Scientist: The target is the lipopolysaccharide transport periplasmic protein LptA from Pseudoalteromonas: MTNKTIYKKRFIIAALALISSFNIHAKELIGKVSISADTQQADLKRNIVIFKNNVDINHTDRNIKADLLEVHRRTELGKEKQILIATGNPATFSGKLKDGSPVTASATNIRYDVKAGTLTFKGNAKINQSGQSMSAKTIVYDHLKELITAKKDKDSDQRVHTVLTPVKKETPPVKNEEKNKIGNH

The starting nanobody, numbered sequentially along its chain, is: QVQLQESGGGLVQPGGSLRLSCAASGLTYGAYSMSWYRQAPGKERELVATTFVVTNFIQYADSVKGRFTISRDNAKNTVSLQMNSLKPEDTAVYYCNLEIFGRKGSPDYWGQGTQVTVSS

Folding the sequences together gives this model.
Amino acid sequence: MTNKTIYKKRFIIAALALISSFNIHAKELIGKVSISADTQQADLKRNIVIFKNNVDINHTDRNIKADLLEVHRRTELGKEKQILIATGNPATFSGKLKDGSPVTASATNIRYDVKAGTLTFKGNAKINQSGQSMSAKTIVYDHLKELITAKKDKDSDQRVHTVLTPVKKETPPVKNEEKNKIGNH
Amino acid sequence: QVQLQESGGGLVQPGGSLRLSCAASGLTYGAYSMSWYRQAPGKERELVATTFVVTNFIQYADSVKGRFTISRDNAKNTVSLQMNSLKPEDTAVYYCNLEIFGRKGSPDYWGQGTQVTVSS
Repeated sequence: MTNKTIYKKRFIIAALALISSFNIHAKELIGKVSISADTQQADLKRNIVIFKNNVDINHTDRNIKADLLEVHRRTELGKEKQILIATGNPATFSGKLKDGSPVTASATNIRYDVKAGTLTFKGNAKINQSGQSMSAKTIVYDHLKELITAKKDKDSDQRVHTVLTPVKKETPPVKNEEKNKIGNH
Repeated sequence: QVQLQESGGGLVQPGGSLRLSCAASGLTYGAYSMSWYRQAPGKERELVATTFVVTNFIQYADSVKGRFTISRDNAKNTVSLQMNSLKPEDTAVYYCNLEIFGRKGSPDYWGQGTQVTVSS
């Protein structure tokens, strides 16, 4: 009789959120933004929505997971824009470059300007791409330009730190080259 | 373990002001809200104001809009409620609440309450 177990919300809210039209305004320009969470709360006069717990944001091949999300629609800038501000411990991002290779990142706070295609990661920010990782106080990922910028904030002691993974592998061209060692021969 | 400590309650005449404060200790998680609730004798507890850690998203009960202001000091994990133009119907025990997001059951924590009395 009771749908309270179904009220675990991830299933019901996802279906209803797609219908409720809070999330529709970005869809025609750059694809649909789909947001699911356990609970939402809206201030319709200010065009702000808060999503609480188990937040899962999908926009094309980009995904953000977080604990808390605030969605702003910025009509005072003369154009309709959506700004997503996600917080987690950490909040996470995954996406793909144009060649299909994965990009992942994490931070305490992720700000996604949907129209600009930019994500700003703040608070123990880390980003990984092609076996390389970068960490900093702030990292900006421009998805459209495929640019990653990391910097030390002016008032922070946290420096930019990069780890490069060697491209040399144990399943080697070297073993091929033991038969093909052109120079040895 | 989060602990909440309220202060600032008292007796005030109608039209007067009070400032409540709530300090959170033991908070190690980054996604949370802090709220003030109140409960008058014989009535249900009601939400007065809420603020979230990340943003300037603030909500007030209709009965206090324009008179009460919630503010937050994130460096000290402290929330305050400035109560102006107080009325006898604002008389209640005021409770601080902190809700953590991203944890099972969305646990919340309550202070012990501080009495506000508005009377001539």

Colleague: All structures and outcomes here are computed, so every statement about binding is a prediction rather than a measurement.

Scientist: With the starting design as the reference, what does Y29E+F52S+F101H do?

Colleague: It ranks far worse, and the complex cannot be modelled reliably. In the reference, CDR1's Y29 hydrogen-bonds to target D67, CDR2's F52 rests against target I50, K52 and L68, and CDR3's F101 lies against target K52, N53, D67 and L68. Lost hydrophobic surface or a new acid near D67 could each contribute.

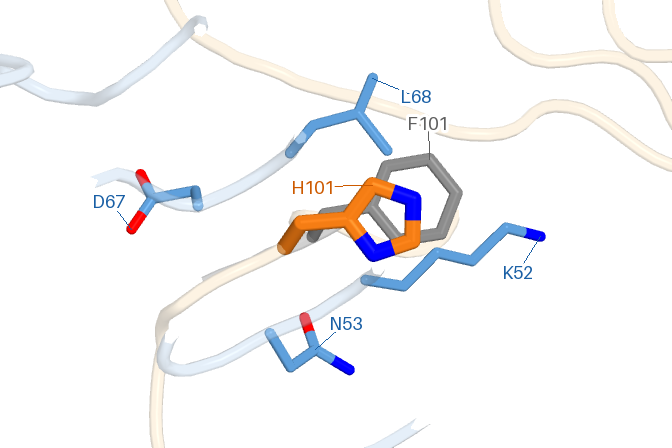
F101H beside target K52, N53, D67 and L68, with the old side chain gray, the new one orange and target residues blue. Only one of the repeated predictions is pictured each time, with dashes for its possible hydrogen bonds; only those that persist from model to model count as bonds in the text.

Scientist: What about F52L+I58N+F101T?

Colleague: It falls far behind in the prediction, with no dependable placement. Both phenylalanines flanking target L68 lose their rings, a plausible cause. CDR2's I58 bonds to target R46 through its backbone, which asparagine could in principle also do.

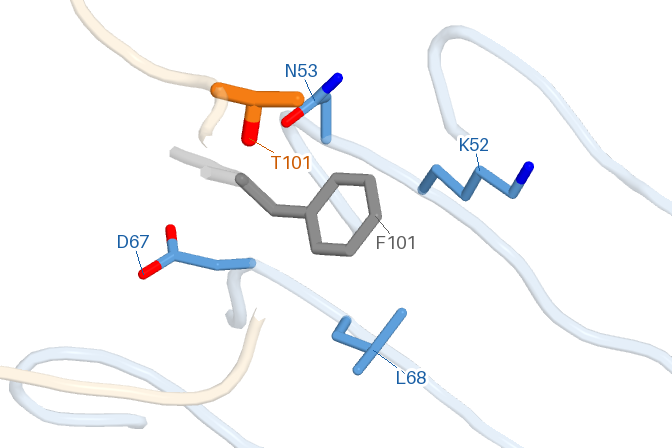
F101T laid onto the reference pose, near target K52, N53, D67 and L68.

Scientist: And F57T, in CDR2?

Colleague: It ranks about the same, so the reference stays. F57 covers target D43, I48 and I50, whereas threonine hydrogen-bonds to target E70. The nanobody shifts, and its Y29 leaves target N89. The new polar contact may offset the lost packing.

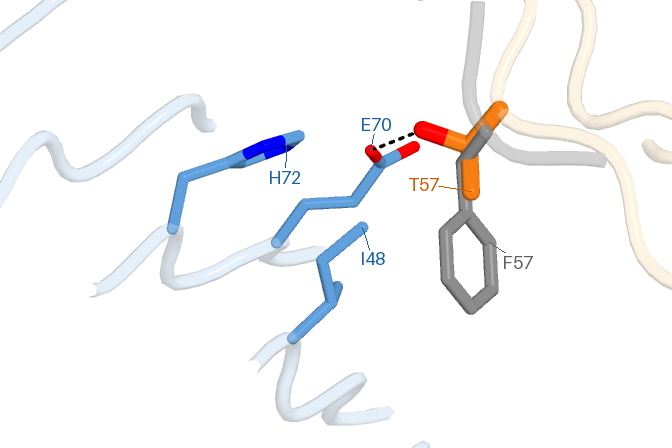
F57T near target I48, E70 and H72, with the old binder laid onto the new pose.

Scientist: How does N56V+F101L+G102A fare?

Colleague: It underperforms badly in silico, leaving the binding mode uncertain. CDR2's N56 has no consistent contact to lose, but in CDR3 the F101 ring disappears, and G102, whose backbone bonds to target N53, becomes less flexible. Their effects cannot be separated.

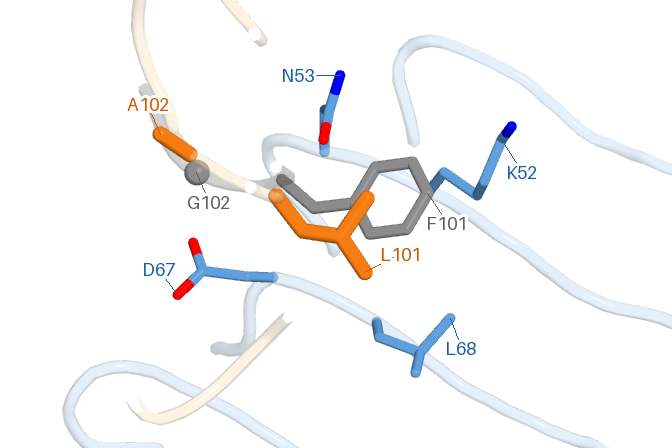
F101L+G102A beside target K52, N53, D67 and L68.

Scientist: What happens with F101T alone?

Colleague: It ranks worse, and no trustworthy arrangement emerges. This isolates position 101: a short, branched threonine probably cannot span the target surface from K52 to L68 as a flat ring does.

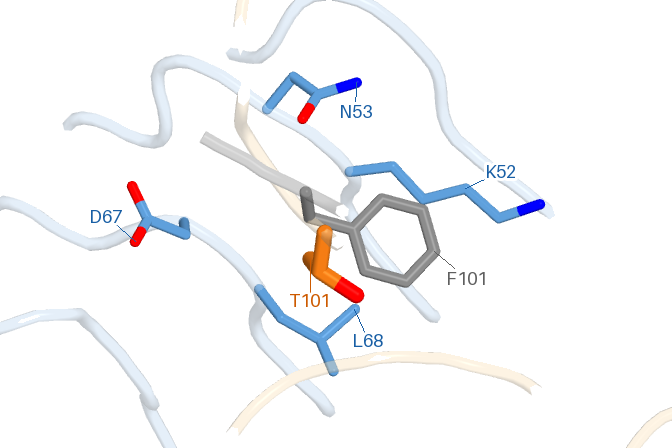
F101T alone, laid onto the reference pose by target K52, N53, D67 and L68.

Scientist: And Y29H alone?

Colleague: It comes out level, and is not carried forward. Tyrosine bonds to target D67 and leans on N89, while histidine only grazes N89. That hydrogen bond therefore seems dispensable.

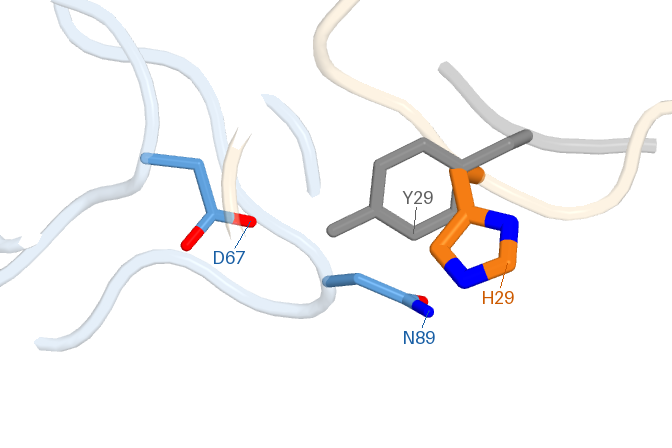
Y29H near target D67 and N89.

Scientist: What does Y29T+T55D+F101R give?

Colleague: It is predicted to destabilize the complex severely, and the placement is unreliable. Besides removing the rings at 29 and 101, it replaces CDR2's T55, a hydrogen-bond partner of target E70, with an acid that could repel it. Arginine at 101 might also sit poorly near target K52.

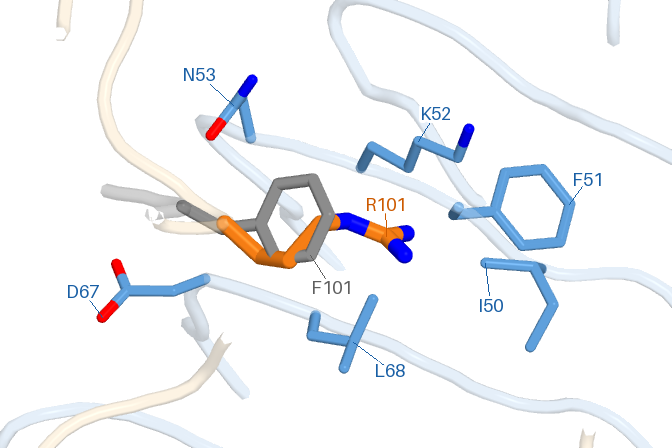
F101R laid onto the reference pose, among target I50, K52, N53, D67 and L68.

Scientist: What about G30N, in CDR1?

Colleague: It ranks better and becomes the reference. Glycine merely brushes target T87. Asparagine hydrogen-bonds to the target's G88 backbone and to N89, and nestles against both and T108. The nanobody shifts and its Y29 loses contact with N89, but an amide that both donates and accepts hydrogen bonds apparently suits this polar loop.

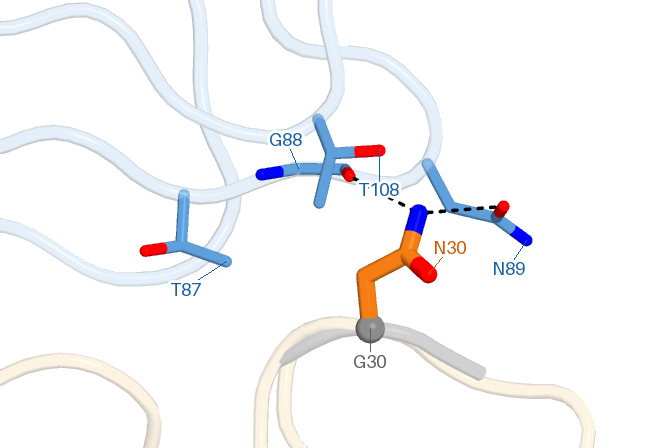
G30N by target T87, G88, N89 and T108, with the old binder laid onto the new pose.

Scientist: How does F52Y+Q59I+G102T compare with that?

Colleague: It comes out ahead in the prediction, so all three join N30 in the reference. Y52 keeps the ring's contacts with target I50, K52 and L68 and adds a hydrogen bond to K52. In CDR2, I59 gives up glutamine's bond to target Q41, while T102 preserves the backbone bond to target N53. The pose moves, and binder R103 gains a backbone bond to target N54. The added bonds may help, but no substitution earns individual credit.

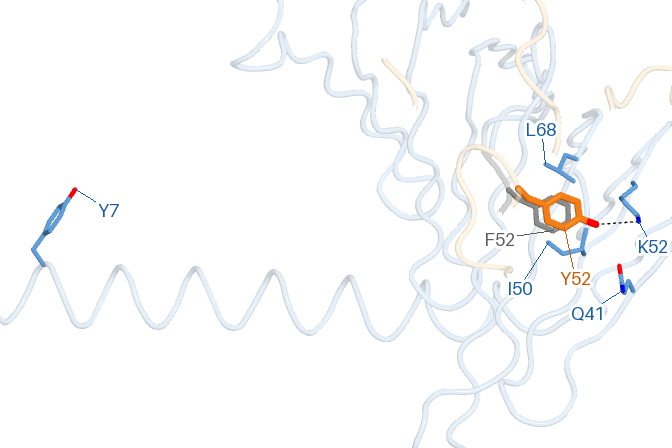
F52Y among target Y7, Q41, I50, K52 and L68.

Scientist: What does F57M do in this background?

Colleague: It ranks worse. F57 now touches target Q41 and A42 as well as D43, I48 and I50. Methionine loses Q41 and A42, although binder Y52 gains a bond to Q41. Perhaps it gives up coverage without the compensating E70 bond that threonine makes in the earlier background.

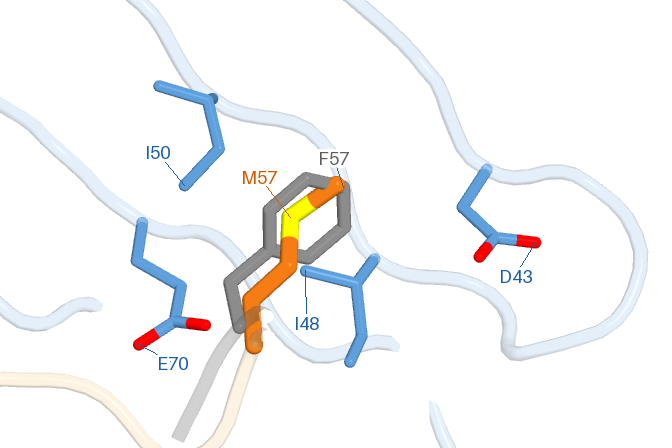
F57M near target D43, I48, I50 and E70, with the old binder laid onto the new pose.

Scientist: And N30Y+F57R+T102Y?

Colleague: It underperforms by a wide margin, with no credible docking. The amide that bonds to target G88 and N89 is gone, a charge replaces the ring over target I48 and I50, and a bulky side chain arrives where the binder's backbone meets target N53. Any of these could be responsible.

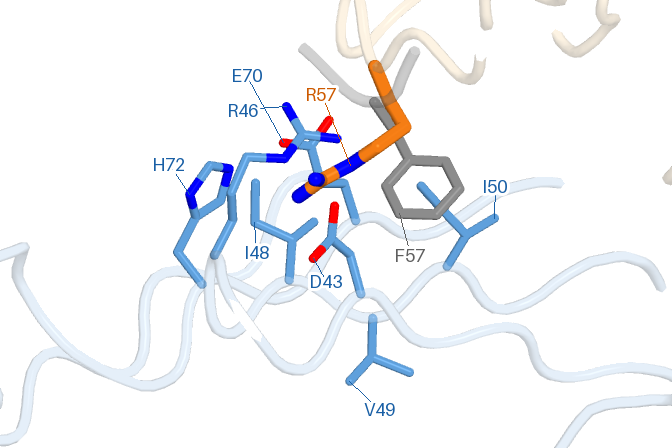
F57R laid onto the reference pose, near target D43, R46, I48, I50 and E70.

Scientist: What is the outcome for Y32D+T55P+I58T?

Colleague: It ranks far worse, and its orientation is unresolved. CDR1's Y32 only skims target L68, but aspartate would bring charge toward that hydrophobic residue. Proline cannot donate T55's hydrogen bond to target E70 and may distort CDR2, where I58's backbone holds target R46. The blame cannot be assigned.

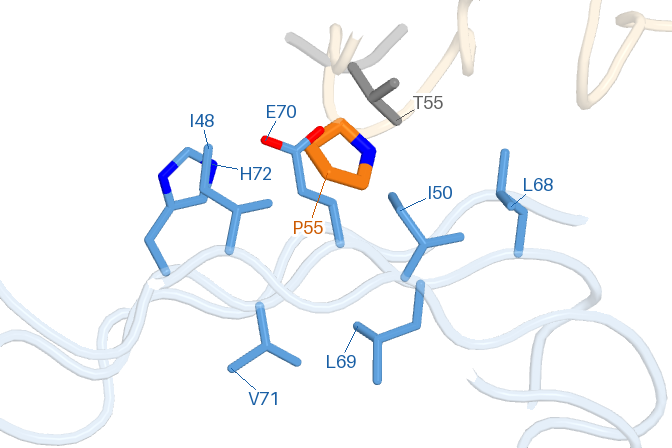
T55P laid onto the reference pose, near target I48, I50, L68 and E70.

Scientist: What about N30L?

Colleague: It is predicted to destabilize the complex greatly. Leucine is close to asparagine in size, but loses the bonds to target G88 and N89 and makes only glancing contact with T87 and N89. A new bond from binder Y52 to target Q41 does not rescue it. Position 30 seems to reward polar chemistry more than bulk.

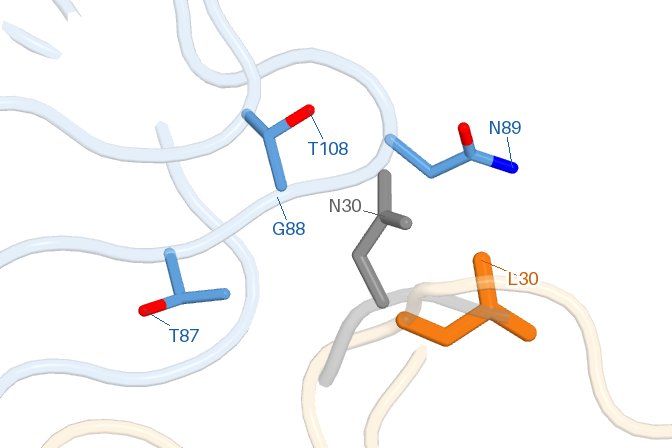
N30L beside target T87, G88, N89 and T108.

Scientist: How does F57Y+F101Y+P107L fare?

Colleague: It outperforms the reference in silico and replaces it. Y57 still covers target D43, I48 and I50, adds a hydrogen bond to D43, and trades Q41 and A42 for R46 and E70. Y101 keeps phenylalanine's contacts, and CDR3 position 107 has no lasting contact before or after. Binder T55 reaches target I85, while R103 loses its bond to target N54. Y57 is a plausible contributor, though it is not isolated.

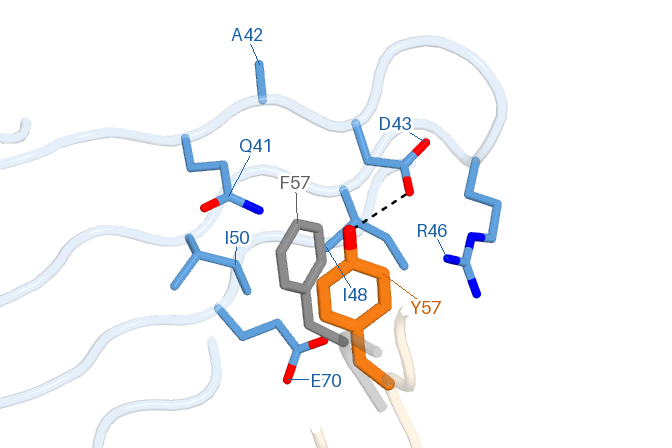
F57Y among target Q41, A42, D43, R46, I48, I50 and E70.

Scientist: And Y52V?

Colleague: It comes out behind in the prediction. Valine retains target L68 but loses I50 and K52, including the hydrogen bond. Binder A31 picks up L68, yet that apparently cannot replace the ring's reach.

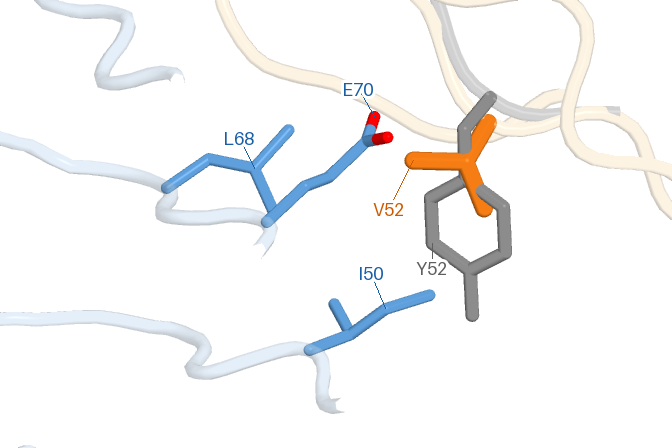
Y52V near target I50, L68 and E70, with the old binder laid onto the new pose.

Scientist: Which design is best overall?

Colleague: The one carrying G30N+F52Y+F57Y+Q59I+F101Y+G102T+P107L ranks far better than the start, with a confidently predicted interface: QVQLQESGGGLVQPGGSLRLSCAASGLTYNAYSMSWYRQAPGKERELVATTYVVTNYIIYADSVKGRFTISRDNAKNTVSLQMNSLKPEDTAVYYCNLEIYTRKGSLDYWGQGTQVTVSS

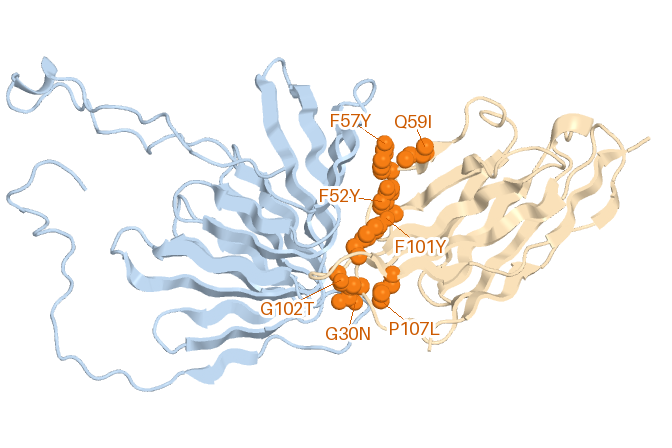
The final complex, with the target pale blue, the binder pale orange and side chains that differ from the start as orange spheres.

Scientist: So what does this target want from a binder?

Colleague: The predictions favor aromatic rings over the target's hydrophobic strand residues, with hydrogen bonds around them. Binder positions 52 and 101 suit phenylalanine or tyrosine, flanking target K52 and L68. Tyrosine at 57 covers target I48 and I50 while bonding to D43, although threonine is tolerated there in the starting design. Asparagine at 30, facing target G88 and N89, is the clearest single gain.

The favored designs also keep T55's hydroxyl for target E70, small A31 and V54 against target T87, backbone bonds from 58 to target R46 and from 102 to target N53, and S106's bond to N53. The predictions argue against small side chains at 52 or 101, leucine at 30 and methionine at 57. Aspartate or proline at 55 is suspect too, though only on evidence from combined substitutions.